Side-chain swaps in a minibinder against Baseplate protein J-like domain-containing protein

The target was Baseplate protein J-like domain-containing protein, from Pseudomonadota.

Target sequence: MNRSAPTVDGRDLERSITQLLVPRISDAMTGDEPFYPIHGPFERETMKAQPAQPPEYDIAFVLRADERIMWPIEAKVLETPKAVAAYIKDVRDEFLTCRYAPFSNSGAMIGYLLSGTEDAAFDKIAEKLSCVLEPLVEHPGRPNRRSQHIRAVPTGKSYPVEFGCYHIIFAYRDLKRIPVGMS

Starting binder sequence: MIRYLYVKNKEDDEEIITIIDIDEEKEEEDIESLLEFFMDYGIESIRKFEERAGLGKEFKEIFGESLERR

Backbone model:
């Protein structure tokens, strides 16, 4: 029951899931790619925007030839309305302002879905973003969608104004919590 | 096949084990989708900027100019 769960910031669970996912992504790669996945990198382009602190991505594909160039992926556990709001805030306030992915016309959101269906989660995201989440033709039947946006490019920057956000849901079947040291 | 992901973390100063059931085949499909996503859309966007800035000097000329315009 959700109300009886400890009041631990959902970010601890999300961070742990993400930390364990990144090696599995790496294992699915050949190692010859011009990029590599990393957990927790700081965005280097928007670090110069004072007084803001640099963004820290959950996951990024980093270009080997120039590690300043990143394709970011943000992740949220989609368990509560508050977590869904945080997902939406990352899209609206970070991706669509070019704080995330300044050098790219695309980026991704991962939702870790602990209950319910992928379709219901995508419906809620589309509602909250007030946009269409389109299925990808190349990935029929998979839990991923694309949304298209016009983003607010900061004055004096030439970042891509059109932005595609990719929404990918990793559905997990059950969540159980077991205190260590109990029998 | 179901794979169990065991995450040891703290909640309220107690160590707990959070167990997440993962359908192994579905997770592999989702990871492949993420990689195909990046290869189809993300890498092309990055390749465009890499071709212009990938030699260091071009990167600074393309994006450094934008950074200096305030």
């Amino acid at each position: 029951m959700n109300r009886s769960a400890p009041t631990v910031d959902g970010r601890d669970l999300e961070r742990s899931i993400t930390q364990l996912l990144v090696p599995r992504i790496s294992d699915a790669m050949t190692g010859d790619e011009p990029f590599y996945p990393i957990h927790g990198p700081f965005e280097r382009e928007t670090m110069k925007a004072q007084p803001a602190q640099p963004p820290e991505y959950d996951i990024a594909f980093v270009l080997r030839a120039d590690e300043r160039i990143m394709w970011p992926i943000e992740a949220k556990v989609l368990e509560t309305p508050k977590a869904v709001a945080a997902y939406i805030k990352d899209v609206r306030d970070e991706f669509l302002t070019c704080r995330y992915a300044p050098f790219s016309n695309s980026g991704a959101m991962i939702g870790y879905l602990l209950s319910g269906t992928e379709d219901a989660a995508f419906d809620k995201i589309a509602e909250k973003l007030s946009c269409v989440l389109e299925p990808l033709v190349e990935h029929p039947g998979r839990p991923n969608r694309r949304s298209q946006h016009i983003r607010a490019v900061p004055t004096g920057k030439s970042y891509p104004v059109e932005f595609g956000c990719y929404h990918i849901i990793f559905a997990y079947r059950d969540l159980k919590r077991i205190p260590v040291g109990m029998s | 096949m179901i794979r169990y992901l065991y995450v040891k973390n703290k909640e309220d100063d107690e160590e707990i084990i959070t167990i997440i059931d993962i359908d192994e085949e579905k997770e592999e499909e989702d990871i492949e989708s993420l990689l195909e996503f990046f290869m189809d859309y993300g890498i092309e966007s990055i390749r465009k900027f890499e071709e212009r800035a990938g030699l260091g000097k071009e990167f600074k000329e393309i994006f450094g100019e934008s950074l200096e315009r305030r």

Nothing here was measured; every structure and outcome was computed.

Trial 1. Tyr41Trp, in the binder's first helix, left computed binding about level. The tyrosine had rested against target Tyr166 and hydrogen-bonded to target Glu138. Tryptophan kept only the packing, which suggested that the hydrogen bond was dispensable or that the larger ring made up for it. The starting design remained the incumbent, the best so far.

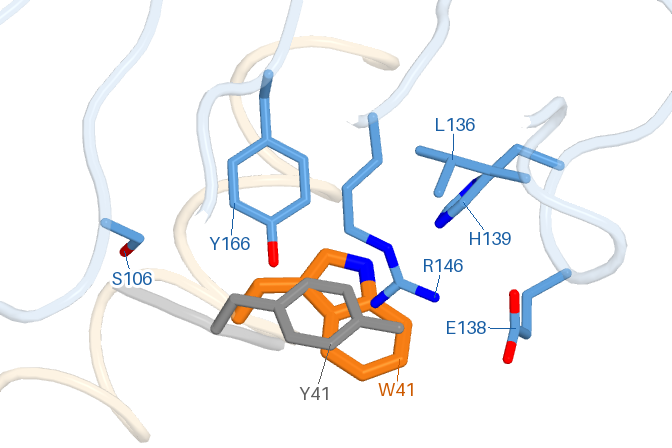
Tyr41Trp near target Glu138 and Tyr166, with the old side chain gray, the new one orange and target residues blue. Here and below, any dashes link polar atoms that lie close in one sampled model; the text goes by what most predictions agree on, which may be fewer bonds.

Trial 2. With Phe37Leu, also in the first helix, computed binding went up. Leucine kept the ring's contacts with target Leu136, Tyr166 and Ile168 and added target Trp71 and Asn144. A branched side chain may have fitted this largely hydrophobic patch better than a flat ring, although neighboring contacts also shifted. This variant became the incumbent.

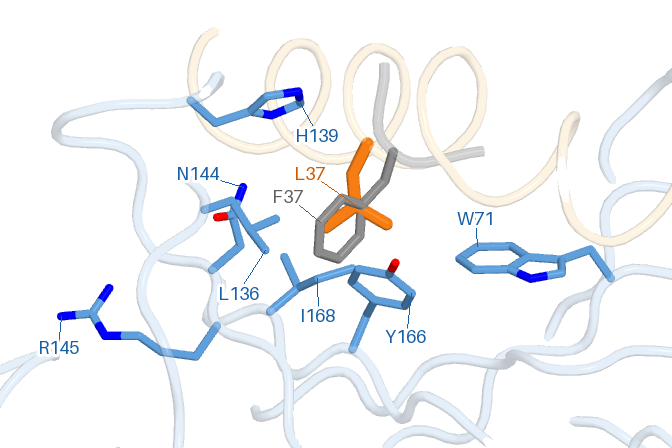
Phe37Leu among target Trp71, Leu136, Asn144, Tyr166 and Ile168.

Trial 3. Ser45Asp, farther along that helix, made little difference to computed binding and was dropped. Serine had hydrogen-bonded to target Ser104, Asn105 and Ser106, whereas aspartate bonded only to Ser106 while still touching Asn105. Nearby hydrophobic contacts were both gained and lost.

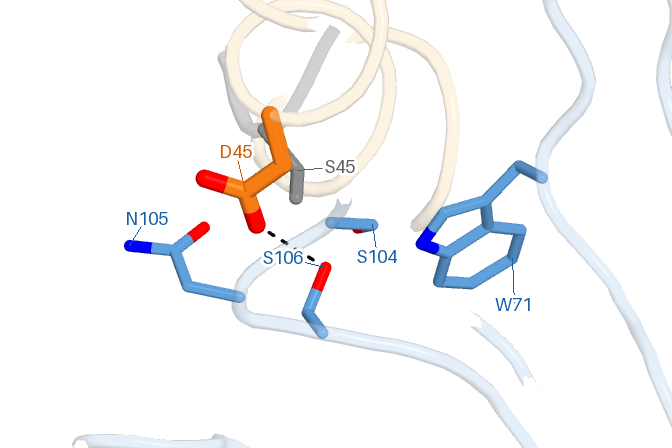
Ser45Asp beside target Ser104, Asn105 and Ser106.

Trial 4. After Leu55Phe in the second helix, computed binding held steady. Leucine had only grazed target Asp66 and Ile69, and the ring settled against Ile69. That extra hydrophobic contact brought no evident benefit, so the incumbent stood.

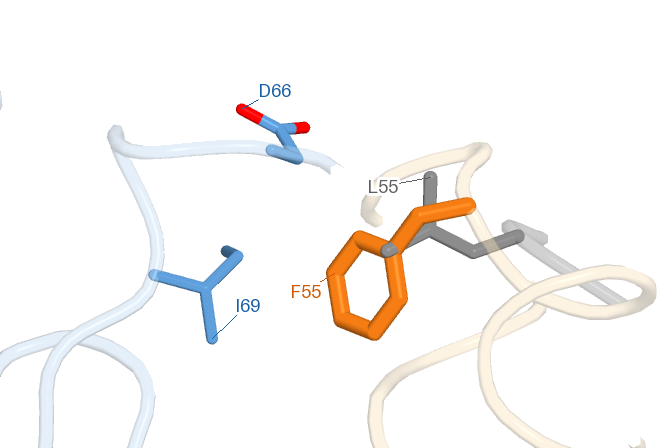
Leu55Phe next to target Asp66 and Ile69.

Trial 5. Met39Leu, in the first helix, left computed binding essentially unchanged. Both side chains lay against target Phe35, which seemed to accept either medium-sized hydrophobic partner. Methionine was retained.

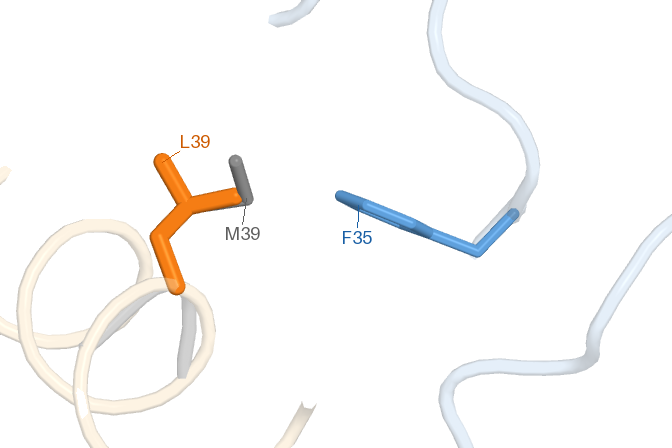
Met39Leu alongside target Phe35.

Trial 6. Val7Met, on the first strand, had no clear effect on computed binding. The longer, more flexible methionine met target Leu13 just as valine had and found no further partner. The swap was not carried forward.

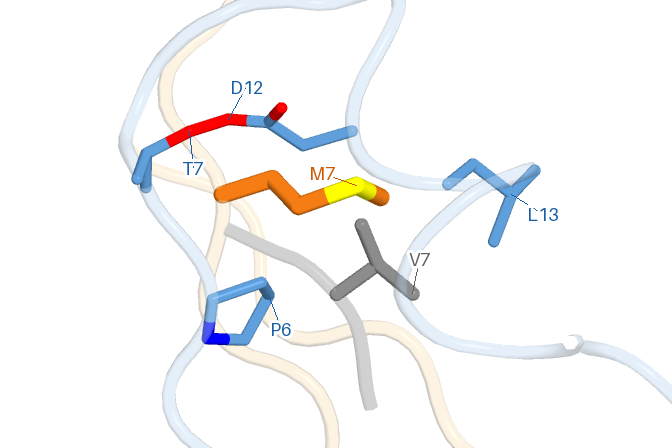
Val7Met near target Pro6, Thr7, Asp12 and Leu13, with the old binder overlaid on the new pose.

Trial 7. Leu5Phe + Glu28Gln, in the first strand and first helix respectively, kept computed binding about where it was. The ring added target Leu13 and Ser16 to leucine's partners, Ile17 and Leu20, while binder position 28 stayed at the margin of the interface. Elsewhere, binder Glu11 lost its salt bridge to target Arg177. Gains and losses may have canceled, and neither swap was kept.

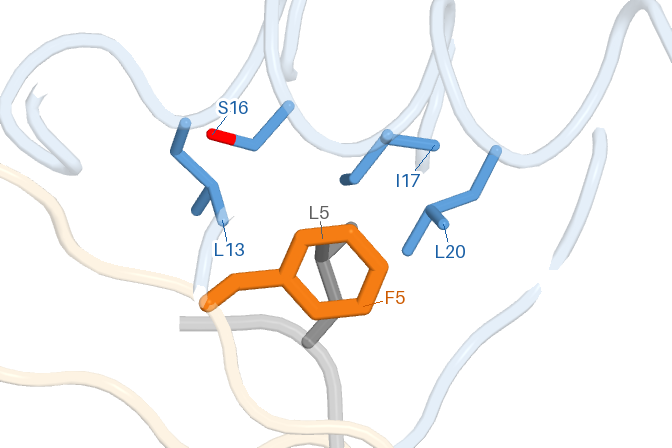
Leu5Phe by target Leu13, Ser16, Ile17 and Leu20, with the old binder overlaid on the new pose.

Trial 8. With Ile19Phe + Gly42Val, computed binding went down sharply, and both swaps were discarded. On the second strand, binder Ile19 had made a backbone hydrogen bond to target Lys176 and leaned on target Ile178. In the first helix, binder Gly42 had skimmed target Trp71 and Ser106. The variant could not be placed reliably on the target, so its contacts were unknown. Valine may have lacked room or strained the helix, or the ring may have disturbed the strand pairing, but neither swap was tested alone.

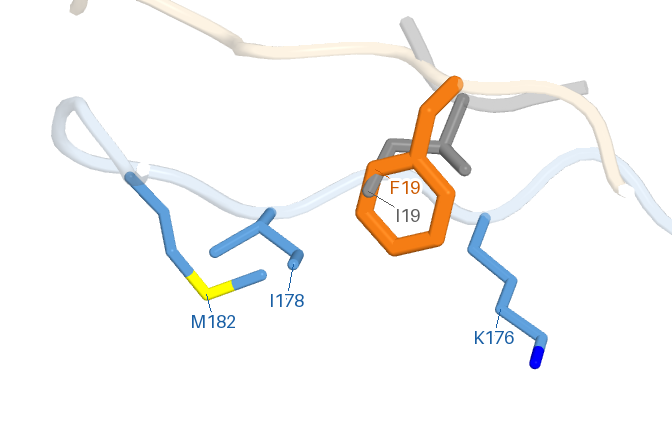
Ile19Phe with target Lys176, Ile178 and Met182.

Trial 9. Glu36Asp, in the first helix, scarcely moved computed binding. The shorter acid preserved the salt bridge to target Arg142, so side-chain length appeared to matter little here. The incumbent kept its glutamate.

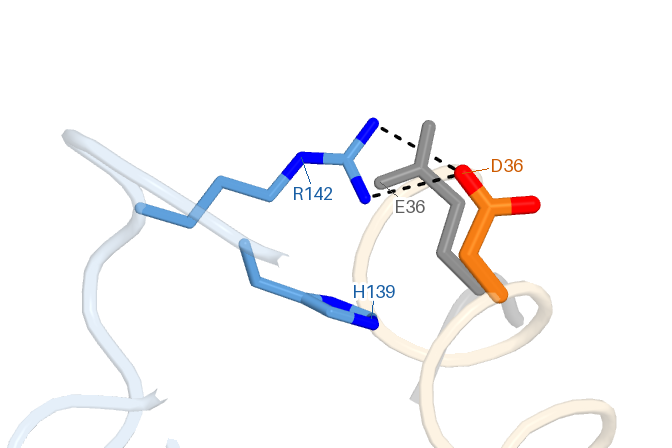
Glu36Asp near target His139 and Arg142.

Trial 10. Glu50Leu, late in the first helix, sent computed binding up and joined the incumbent. Glutamate had made no lasting contact with the target, and leucine only brushed target Ile69, so the contacts did not explain the gain. Removing a charge near a hydrophobic surface, or steadying the binder's own fold, might have contributed.

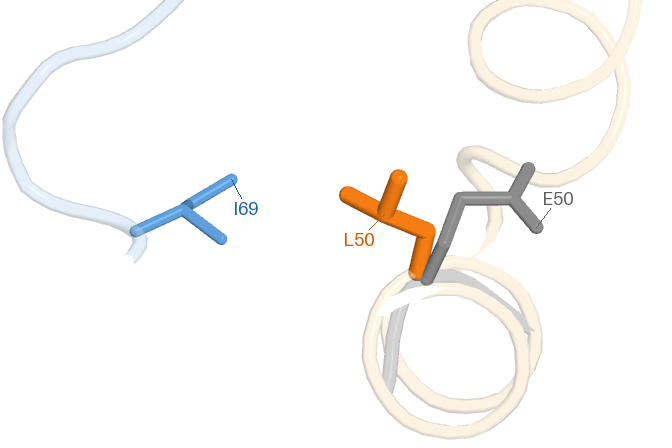
Glu50Leu beside target Ile69.

Trial 11. Lys8Leu, on the first strand, produced no real change in computed binding and was set aside. Lysine had only glanced off target Thr7, and leucine found no consistent partner. Trading a peripheral charge for leucine was therefore no general recipe.

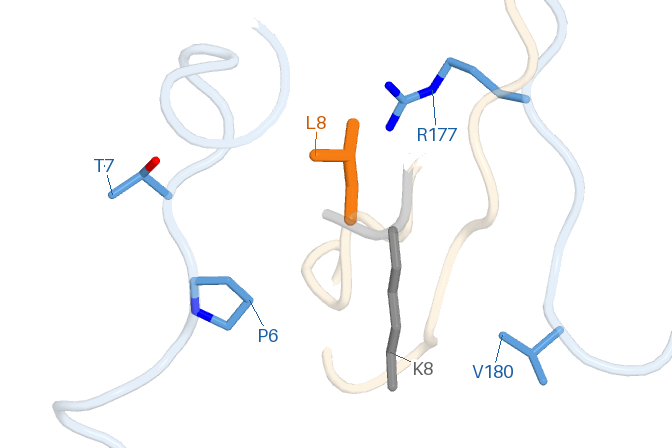
Lys8Leu with target Pro6, Thr7, Arg177 and Val180.

Trial 12. Under Glu36Arg, a charge reversal in the first helix, computed binding stayed level. The salt bridge to target Arg142 disappeared, and arginine made only faint contact with target Glu138 and His139. Either the bridge was worth little or gains elsewhere offset it, including a backbone hydrogen bond from binder Lys8 to target Gly10. The incumbent was unchanged.

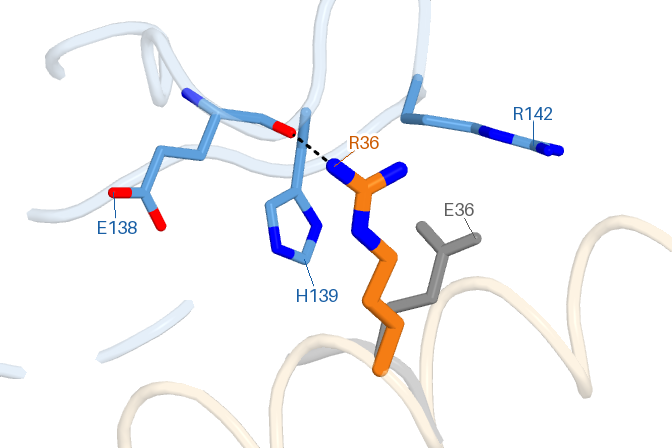
Glu36Arg near target Glu138, His139 and Arg142.

Trial 13. Ile46Trp, in the first helix, drove computed binding up. Isoleucine had reached target Phe35 and Ile69. Tryptophan kept those, extended to target Phe61, Val62, Leu63, Met70 and Trp71, and hydrogen-bonded to the Met70 backbone. The indole probably filled a hydrophobic pocket that isoleucine had left partly empty, with a partner available for its ring NH. The variant took over as the incumbent.

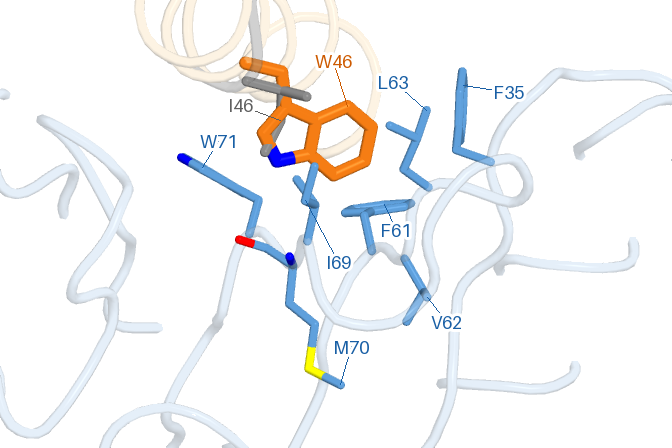
Ile46Trp among target Phe35, Phe61, Val62, Leu63, Ile69, Met70 and Trp71.

Trial 14. Following Ile19Val on the second strand, computed binding was much the same. The backbone hydrogen bond to target Lys176 survived, as might be expected when one strand-favoring, beta-branched residue replaces another. Isoleucine stayed in place.

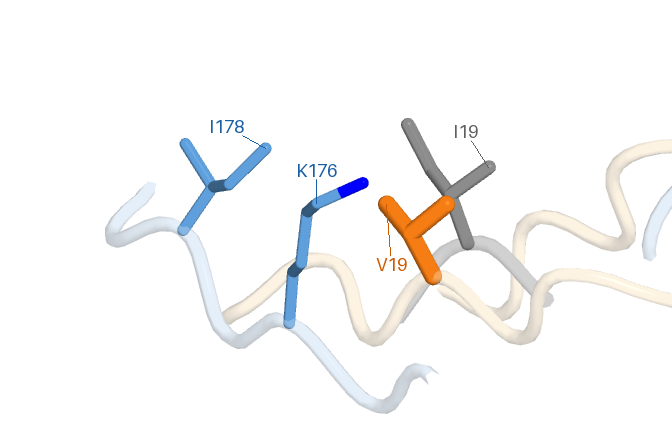
Ile19Val alongside target Lys176 and Ile178.

Trial 15. Asp21Glu + Leu55Arg moved computed binding up, and both swaps entered the incumbent. On the second strand, aspartate had lightly touched target Asp174 and Lys176, whereas glutamate made a backbone hydrogen bond to target Arg173. Aspartate had made that same bond in the starting design, so it did not require glutamate. In the second helix, arginine formed a salt bridge with target Asp66, where leucine by then had no stable contact. Charge pairing was a plausible contributor, given the neutral result with phenylalanine there, but the credit could not be divided between the swaps.

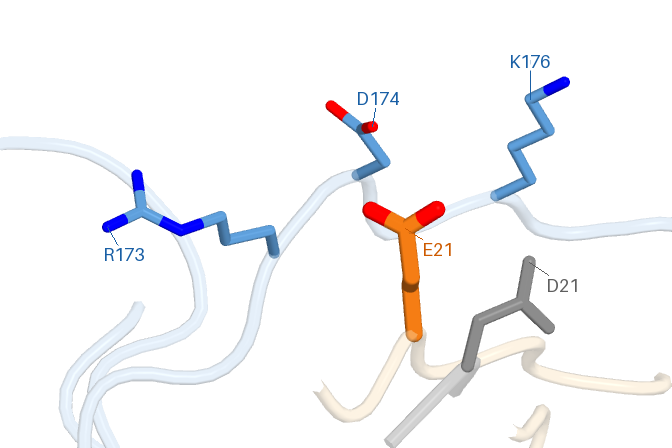
Asp21Glu by target Arg173, Asp174 and Lys176.

Trial 16. Leu34Phe, in the first helix, brought no net shift in computed binding and was not adopted. The ring kept target Ile25 and Ile73 and also reached target Phe61, Ile110, Ile168 and Phe170. However, binder Glu32 lost a salt bridge to target Arg142, and binder Ser33 lost a hydrogen bond to target Asn144. Those polar losses may have offset the broader packing.

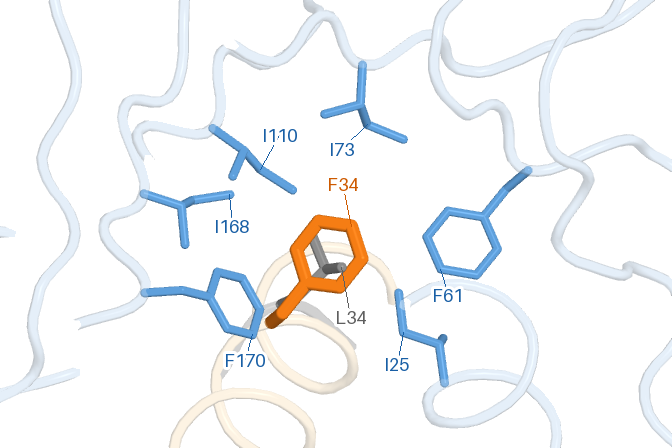
Leu34Phe among target Ile25, Phe61, Ile73, Ile110, Ile168 and Phe170.

Trial 17. With Glu11Asp on the first strand, computed binding remained about the same. The shorter acid gave up the salt bridge to target Arg177 and hardly reached that residue, suggesting that the bridge contributed little. The incumbent held.

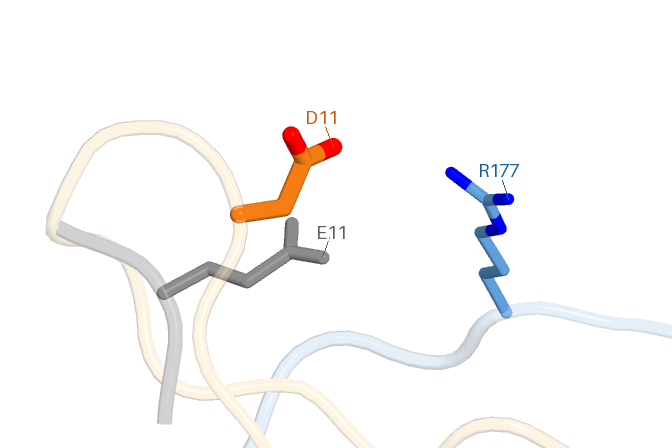
Glu11Asp near target Arg177.

Trial 18. Tyr6Leu + Arg55Asn brought computed binding down, and the pair was rejected. Binder position 6, on the first strand, made only fleeting contact with the target's N-terminal stretch before and after. In the second helix, asparagine lost the salt bridge to target Asp66. This again fitted a useful role for binder Arg55, although removing the tyrosine might also have weakened the binder's fold.

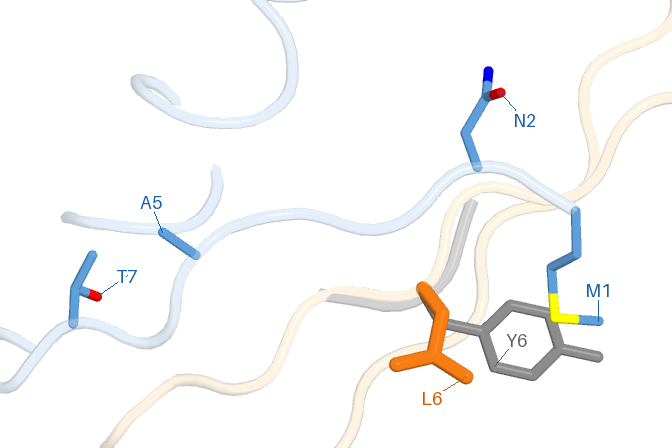
Tyr6Leu with target Met1, Asn2, Ala5 and Thr7.

The best design was the incumbent from trial 15, carrying Asp21Glu + Phe37Leu + Ile46Trp + Glu50Leu + Leu55Arg. Relative to the start, its computed binding went up by a large margin, and its interface was predicted with confidence.

Final binder sequence: MIRYLYVKNKEDDEEIITIIEIDEEKEEEDIESLLELFMDYGIESWRKFLERAGRGKEFKEIFGESLERR

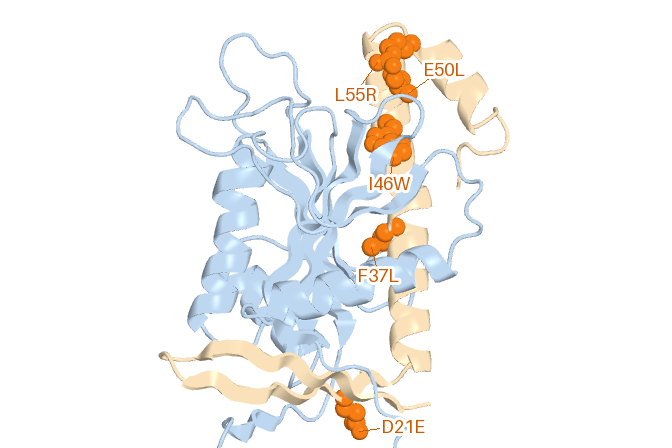
The whole final complex, with the target pale blue, the binder pale orange and side chains that differ from the start as orange spheres.

The predictions favored a first helix with a hydrophobic face, sized to the target position by position. Binder Ile31, Leu34, Leu35, Phe38 and Met39 covered a surface that included target Ile25, Phe35, Phe61 and Trp71. Binder position 46 did better with a large tryptophan that could also bond to the target backbone, whereas position 37 preferred leucine to phenylalanine. Leucine was also favored over glutamate at binder position 50, for unclear reasons.

The favored design also paired the backbone of its second strand, through binder residues 15, 17, 19 and 21, with the target stretch from Arg173 to Val180. Either isoleucine or valine served at binder position 19. Binder Glu21 and Arg55 were favored together, with the positive charge facing target Asp66, while the salt bridges from binder positions 11 and 36 appeared expendable.

The predictions argued against enlarging binder positions 19 and 42 together, and against giving up binder Tyr6 and Arg55 together. They gave no reason to add bulk at binder positions 5, 7, 34 or 41, where larger side chains left computed binding level even when they touched more of the target.